# A nanobody against the Rieske domain of cholesterol 7-desaturase nvd

The starting design was a 118-residue nanobody (VHH) set against a surface made mostly of loops on the Rieske domain of cholesterol 7-desaturase nvd from *Drosophila melanogaster*. Nothing here was measured: every structure and every outcome was a prediction.

Target sequence: YGILKSSQLKAGEATCVSCLGEDLVIFRSKKDIVFILDAYCPHLGANLGIGGSVADDCVICPFHQWKFRGTDGLCINIPYSTSVPKGSKLKKWISQEVDGFIFI

Starting design: EVQLVESGGGLVQPGGSLTLSCAASGFTFSIFDMAWYRQAPGKKRELVAGIISIGIPAYMDSVKGRFTISRDNAKNSVYLQMNSLRAEDTAVYYCAALDIREEIPHYWGQGTLVTVSS

Modelled complex:
Amino acid sequence: YGILKSSQLKAGEATCVSCLGEDLVIFRSKKDIVFILDAYCPHLGANLGIGGSVADDCVICPFHQWKFRGTDGLCINIPYSTSVPKGSKLKKWISQEVDGFIFI
Amino acid sequence: EVQLVESGGGLVQPGGSLTLSCAASGFTFSIFDMAWYRQAPGKKRELVAGIISIGIPAYMDSVKGRFTISRDNAKNSVYLQMNSLRAEDTAVYYCAALDIREEIPHYWGQGTLVTVSS
């Protein structure tokens, strides 16, 4: 499905879209790579697409800055913890960007 | 046994204030992250505010500037000060607890009803 125009997602930006009955965070790295994950942080359920930030190929939760890698959805950093929970992972959605549209 | 007991709900006029309390037992409170959620009739439960074990709060935009979450580790309690209440804040409010070091599901309280009505 085409879920967003390419022009609606700038490098370094994250946004939320609803598709296929799911809320998704879509973000674009500074290297112009698009990633799509489930929107809700597994910590407390904050929406990563509303106020979330982008660093490298990761999205950062606006609540307590849990960092999730776009390539597989894995939590790779929690600023106030020396470890991350094993189950702290978001579903990754495969995407394509074609003809000025982002598809899943 | 883990228990979370919310209190402080009630009927209040728009623009009024309430303080919710959540008393916790059955776990080491000081290492848990705590949060308040709410569920209005016919809607999904939504996050309101959270406070991690080291005391850093965060808020959903709908309540930022009006609500304050705090914790008292000596009393095993978390609080939600709600100011400038609006009709859309009417909901059952739930306290929740999470230990991020363990793969334990969120623990939930039974809820306390807040009604904002003139």

Residues are numbered sequentially along each chain, without an antibody numbering scheme. In the binder's CDR1, D33 hydrogen-bonded to target H43 and Y80, while A35 lay against target L44. In CDR2, I52, I54, I56 and A58 together covered target F63, H64 and Y80. CDR3 reached target H43, W66, Y80, K86 and G87. The framework also took part: Y37 bonded to the backbone of target L44, L47 touched target L44, A46 and F63, and M60 met that same F63.

## 1. D33->S

The first step shortened the CDR1 aspartate that hydrogen-bonded to target H43 and Y80. Our model suggested that D33->S severely hindered recognition of the target, and the starting sequence remained the working design. The variant could not be placed reliably. Serine probably lacked the reach and charge that let a carboxylate engage two polar side chains at once.

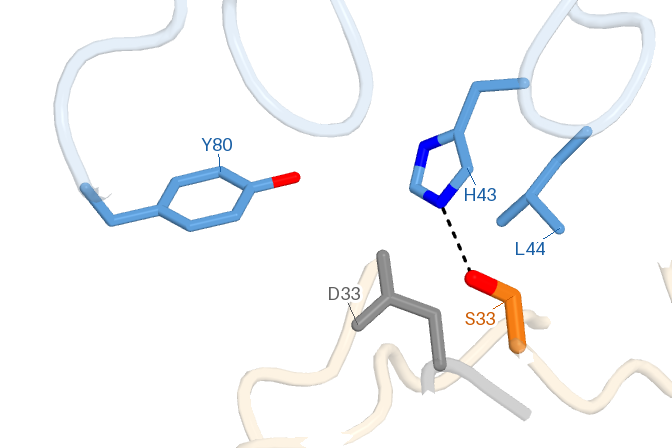
D33->S near target H43, L44 and Y80, with the old side chain in gray, the new one in orange and target residues in blue. These views use one predicted model apiece and draw its polar contacts as dashes; the description keeps to bonds found in a majority of the models.

## 2. A58->W

Binder A58, in CDR2, rested its methyl group on target F63. The prediction placed A58->W far below the working design, and alanine stayed. No dependable binding pose emerged, perhaps because the large indole ring could not fit where the two proteins approached closely.

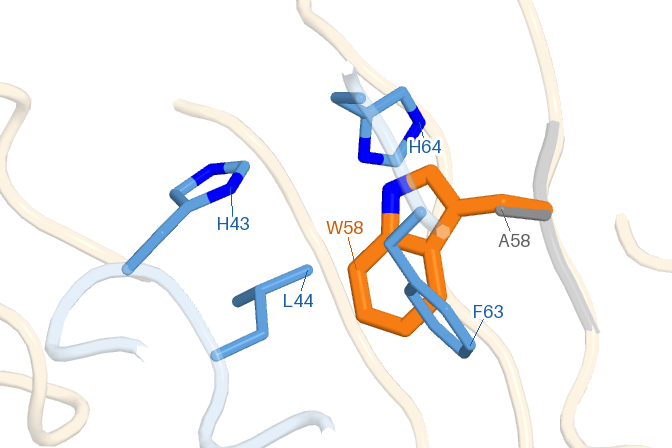
A58->W laid onto the earlier design's pose, with target H43, L44, F63 and H64.

## 3. A35->K

This substitution put lysine in place of the CDR1 alanine lying against target L44. According to the structural model, A35->K sharply decreased binding, so it was dropped. The arrangement of the complex became uncertain. A long, charged side chain was probably a poor match for a snug position beside a hydrophobic leucine.

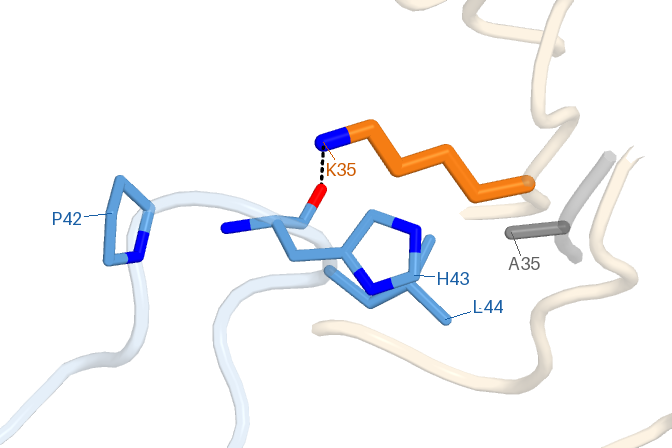
A35->K with target P42, H43 and L44.

## 4. H106->K

Binder H106, in CDR3, hydrogen-bonded to the backbone of target H43. Relative to the working design, H106->K was predicted to make a poorer binder, and it was set aside. Lysine kept the bond and added packing against target L44, so the contacts did not explain the loss. Confining a flexible, charged side chain may have carried a cost.

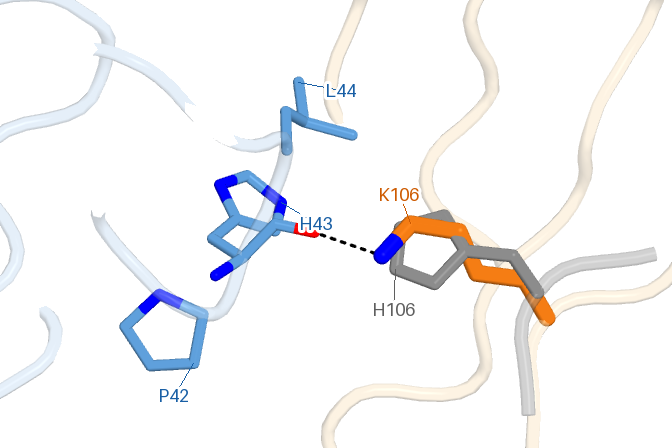
H106->K with target P42, H43 and L44.

## 5. H106->Y

The same histidine, with its bond to the backbone of target H43, was next exchanged for tyrosine. Predicted binding after H106->Y was about unchanged, and histidine stayed. Tyrosine bonded to the backbone of target P42, H43 and L44 and leaned against L44. More contacts therefore did not amount to a better design.

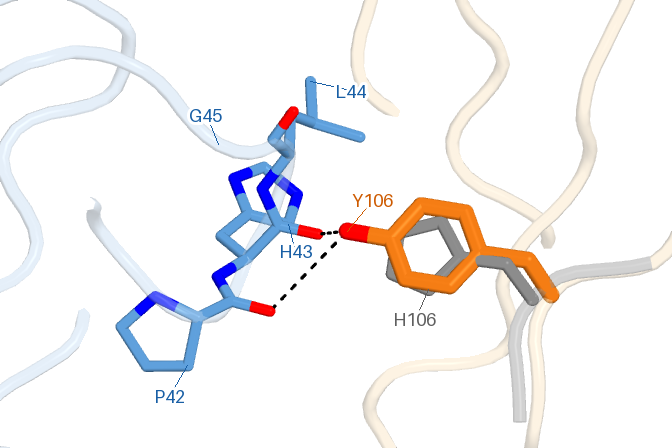
H106->Y with target P42, H43, L44 and G45.

## 6. P57->N

Binder P57, in CDR2, only grazed target H64. The computed verdict on P57->N was that binding worsened, and proline was retained. Asparagine made the same faint contact, which suggested a cause within the binder. Proline restricts its own backbone, and here it may have steadied the loop that presented binder I56 and A58.

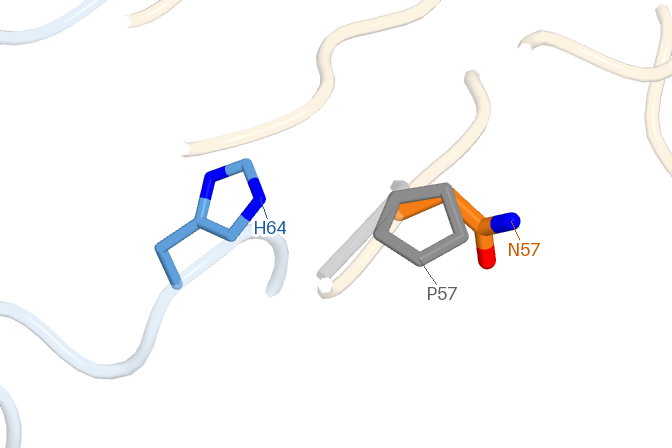
P57->N with target H64.

## 7. I56->Q

Binder I56, in CDR2, lay against target H64 and hydrogen-bonded to it through the binder's backbone. Our model suggested that I56->Q enhanced recognition of the target, and this variant became the working design.

Glutamine preserved both interactions and added a hydrogen bond to target Q65. Elsewhere, binder D33 gained packing against target Y80. Glutamine probably suited the site because its methylene groups could still cover the histidine while its amide reached a polar neighbour, which isoleucine's side chain could not bond to.

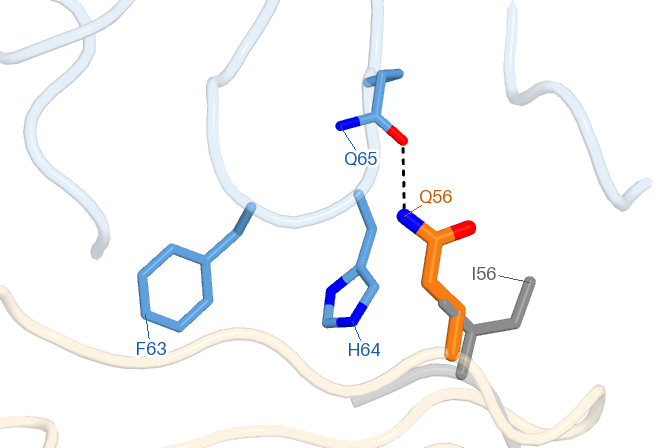
I56->Q with target F63, H64 and Q65.

## 8. A58->F

Phenylalanine replaced the CDR2 alanine facing target F63. The calculation put A58->F far below the working design, and it was discarded. As with tryptophan, no trustworthy pose was found. Two aromatic rings can pack well together, but they need room, which this position apparently lacked.

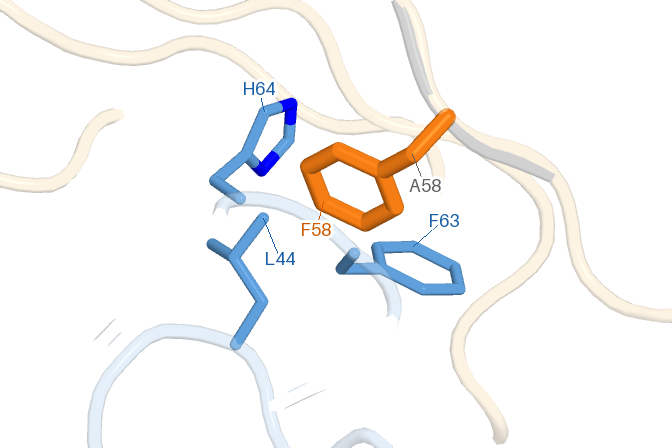
A58->F laid onto the earlier design's pose, with target L44, F63 and H64.

## 9. L98->V

Binder L98, near the start of CDR3, pressed against target H43. Relative to the working design, L98->V gave a better predicted binder, and it was carried forward with Q56.

Valine only brushed target H43 and L44, but binder D33 now packed against target H43, and binder I104 against target S88. The shorter side chain may have allowed these other residues to settle closer, giving up some direct contact for a better fit around it.

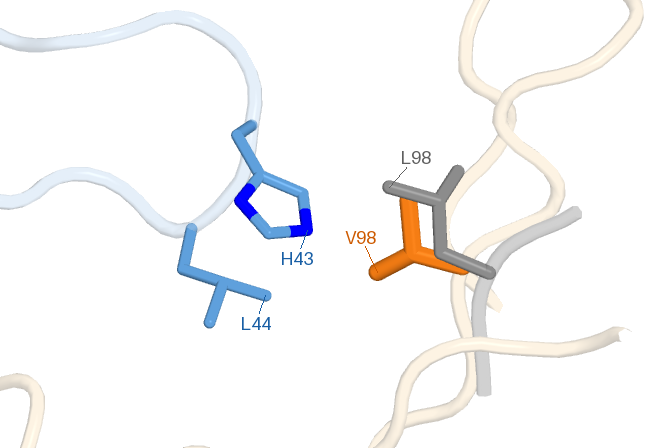
L98->V with target H43 and L44.

## 10. I104->V

In the working design, I104 of CDR3 nestled among target P42, W66, P85, G87 and S88. Modelled binding after I104->V was reduced, so isoleucine stayed. Valine held no lasting contact with the target, and binder D33 lost its packing against target H43. Although the substitution removed just one carbon, that extra reach was probably needed to seat this part of the loop.

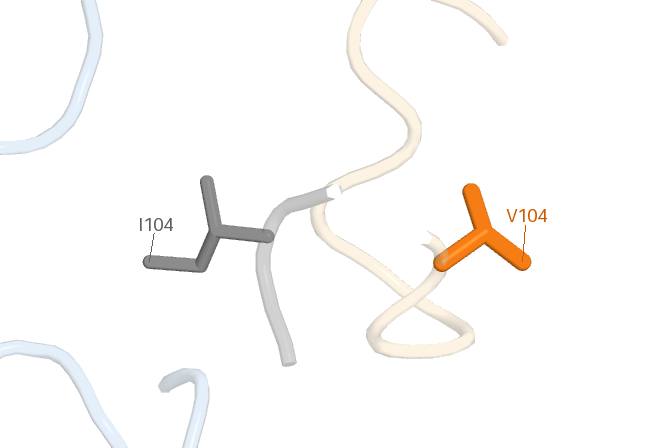
I104->V with the old binder laid onto the new pose and no target residue close enough to be drawn.

## 11. P105->R

Binder P105, in CDR3, had no persistent contact with the target. Computed binding after P105->R was improved, and arginine joined Q56 and V98 in the working design. It had no persistent contact either, leaving the gain unexplained by the interface. A change in loop flexibility or overall charge was possible, but neither was established.

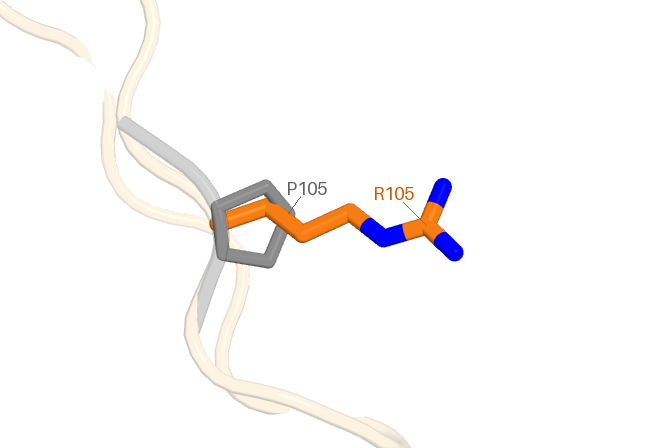
P105->R, with no target residue close enough to be drawn.

## 12. A58->L

This step put leucine at the CDR2 position where alanine touched target F63. The predicted verdict on A58->L was much worse binding, and alanine again stayed.

Leucine contacted target F63 and H64, but binder L47 lost its contacts with target A46 and F63, and binder Q56 lost its bond to target Q65. The added bulk seemed to wedge the surfaces apart, an interpretation that also fitted the tryptophan and phenylalanine results.

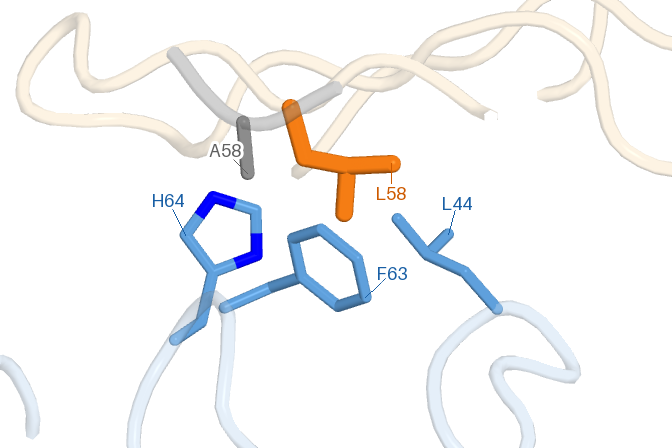
A58->L with target L44, F63 and H64.

## 13. E102->V

Binder E102, in CDR3, shared a backbone-to-backbone hydrogen bond with target K86. Our model suggested that E102->V had little effect on recognition, and glutamate was kept. Valine preserved the bond and added packing against K86. The position may have tolerated such different side chains because the bond used only main-chain atoms.

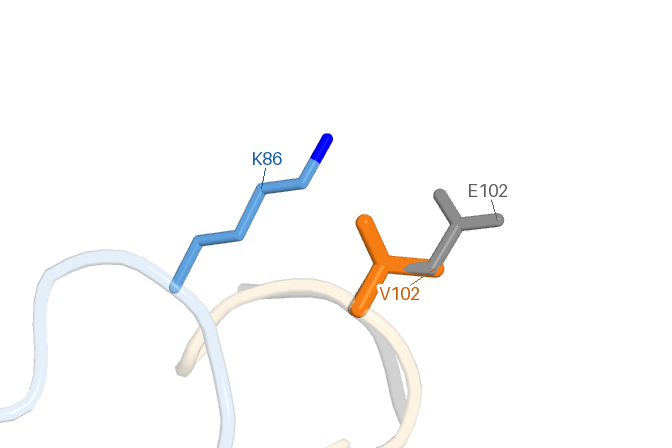
E102->V with target K86.

## 14. D33->R

By now, D33 in CDR1 both hydrogen-bonded to and packed against target H43 and Y80. The prediction ranked D33->R far below the working design, and aspartate remained.

Arginine still engaged target H43 but no longer met Y80. Binder I100 also left target Y80 and picked up target I78, while binder Q56 lost its bond to target Q65. Together with the serine result, this suggested a need for a short, acidic side chain able to bridge the histidine and tyrosine.

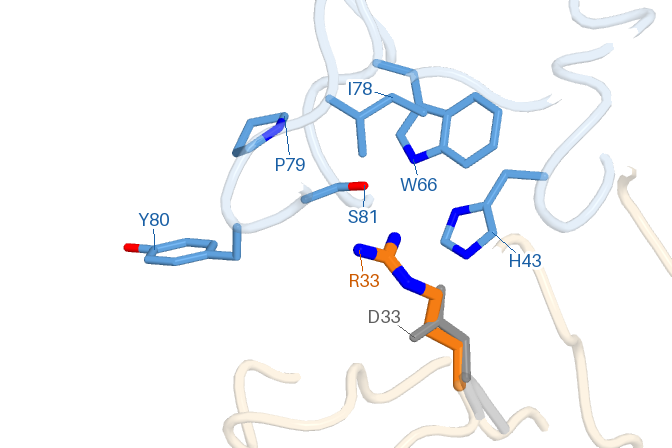
D33->R with target residues including H43, W66, I78 and Y80.

## 15. H106->N

Asparagine replaced the CDR3 histidine bonded to the backbone of target H43. According to the structural model, H106->N left binding essentially unaffected, and it was not adopted. Asparagine formed no stable contact with the target. Since neither losing the bond nor adding others with tyrosine mattered much, hydrogen bonding here probably contributed little.

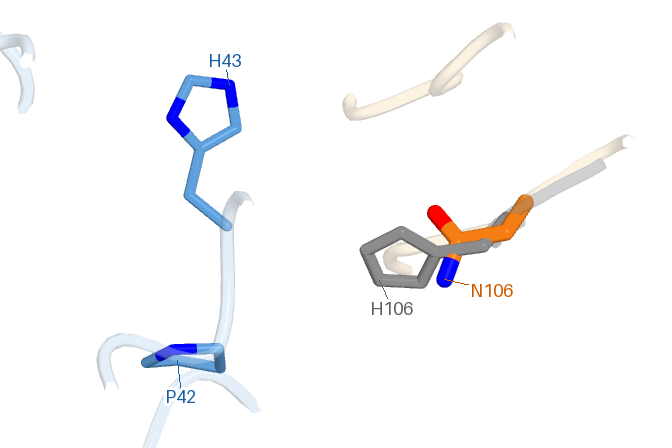
H106->N with target P42 and H43.

## 16. Y59->F

Binder Y59, in CDR2, made only glancing contact with target F63. Relative to the working design, Y59->F gave a roughly equivalent predicted binder, and tyrosine stayed. Phenylalanine touched the target just as lightly, so the hydroxyl group appeared to matter little.

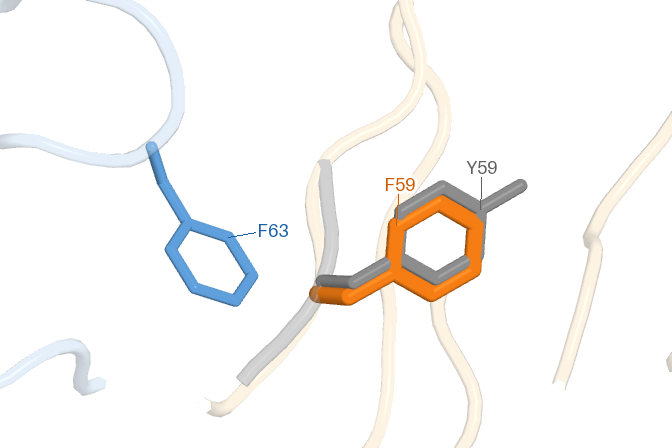
Y59->F with target F63.

## The final design and what the target favored

The best design overall carried I56->Q, L98->V and P105->R. It was predicted to bind far better than the starting design, and its interface was modelled with confidence.

Final design: EVQLVESGGGLVQPGGSLTLSCAASGFTFSIFDMAWYRQAPGKKRELVAGIISIGQPAYMDSVKGRFTISRDNAKNSVYLQMNSLRAEDTAVYYCAAVDIREEIRHYWGQGTLVTVSS

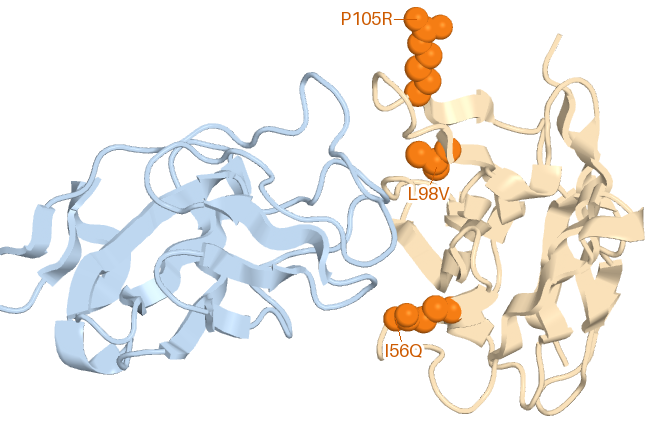
The whole final complex, with the target in pale blue, the binder in pale orange and the side chains that differ from the start as orange spheres.

The predictions favored a short, acidic residue at binder position 33, bridging target H43 and Y80, and small residues at the close approaches: A35 against target L44 and A58 against target F63. Serine or arginine at 33, lysine at 35 and every larger residue tried at 58 brought the heaviest predicted losses. Binder Y37, L47, I52, I54, M60 and I100 supplied the surrounding, mostly hydrophobic contacts, although none of them was varied.

In CDR2, the predictions favored glutamine at 56, where it could both cover target H64 and bond to target Q65, and proline over asparagine at 57. In CDR3, they favored hydrophobic side chains sized to the site: the smaller valine at 98, but the longer isoleucine at 104, reaching target P42, W66, P85 and S88. Arginine was preferred to proline at 105 for unclear reasons, whereas lysine was one to avoid at 106, so positive charge was no general remedy. Valine at 102, phenylalanine at 59 and tyrosine or asparagine at 106 were tolerated without predicted benefit.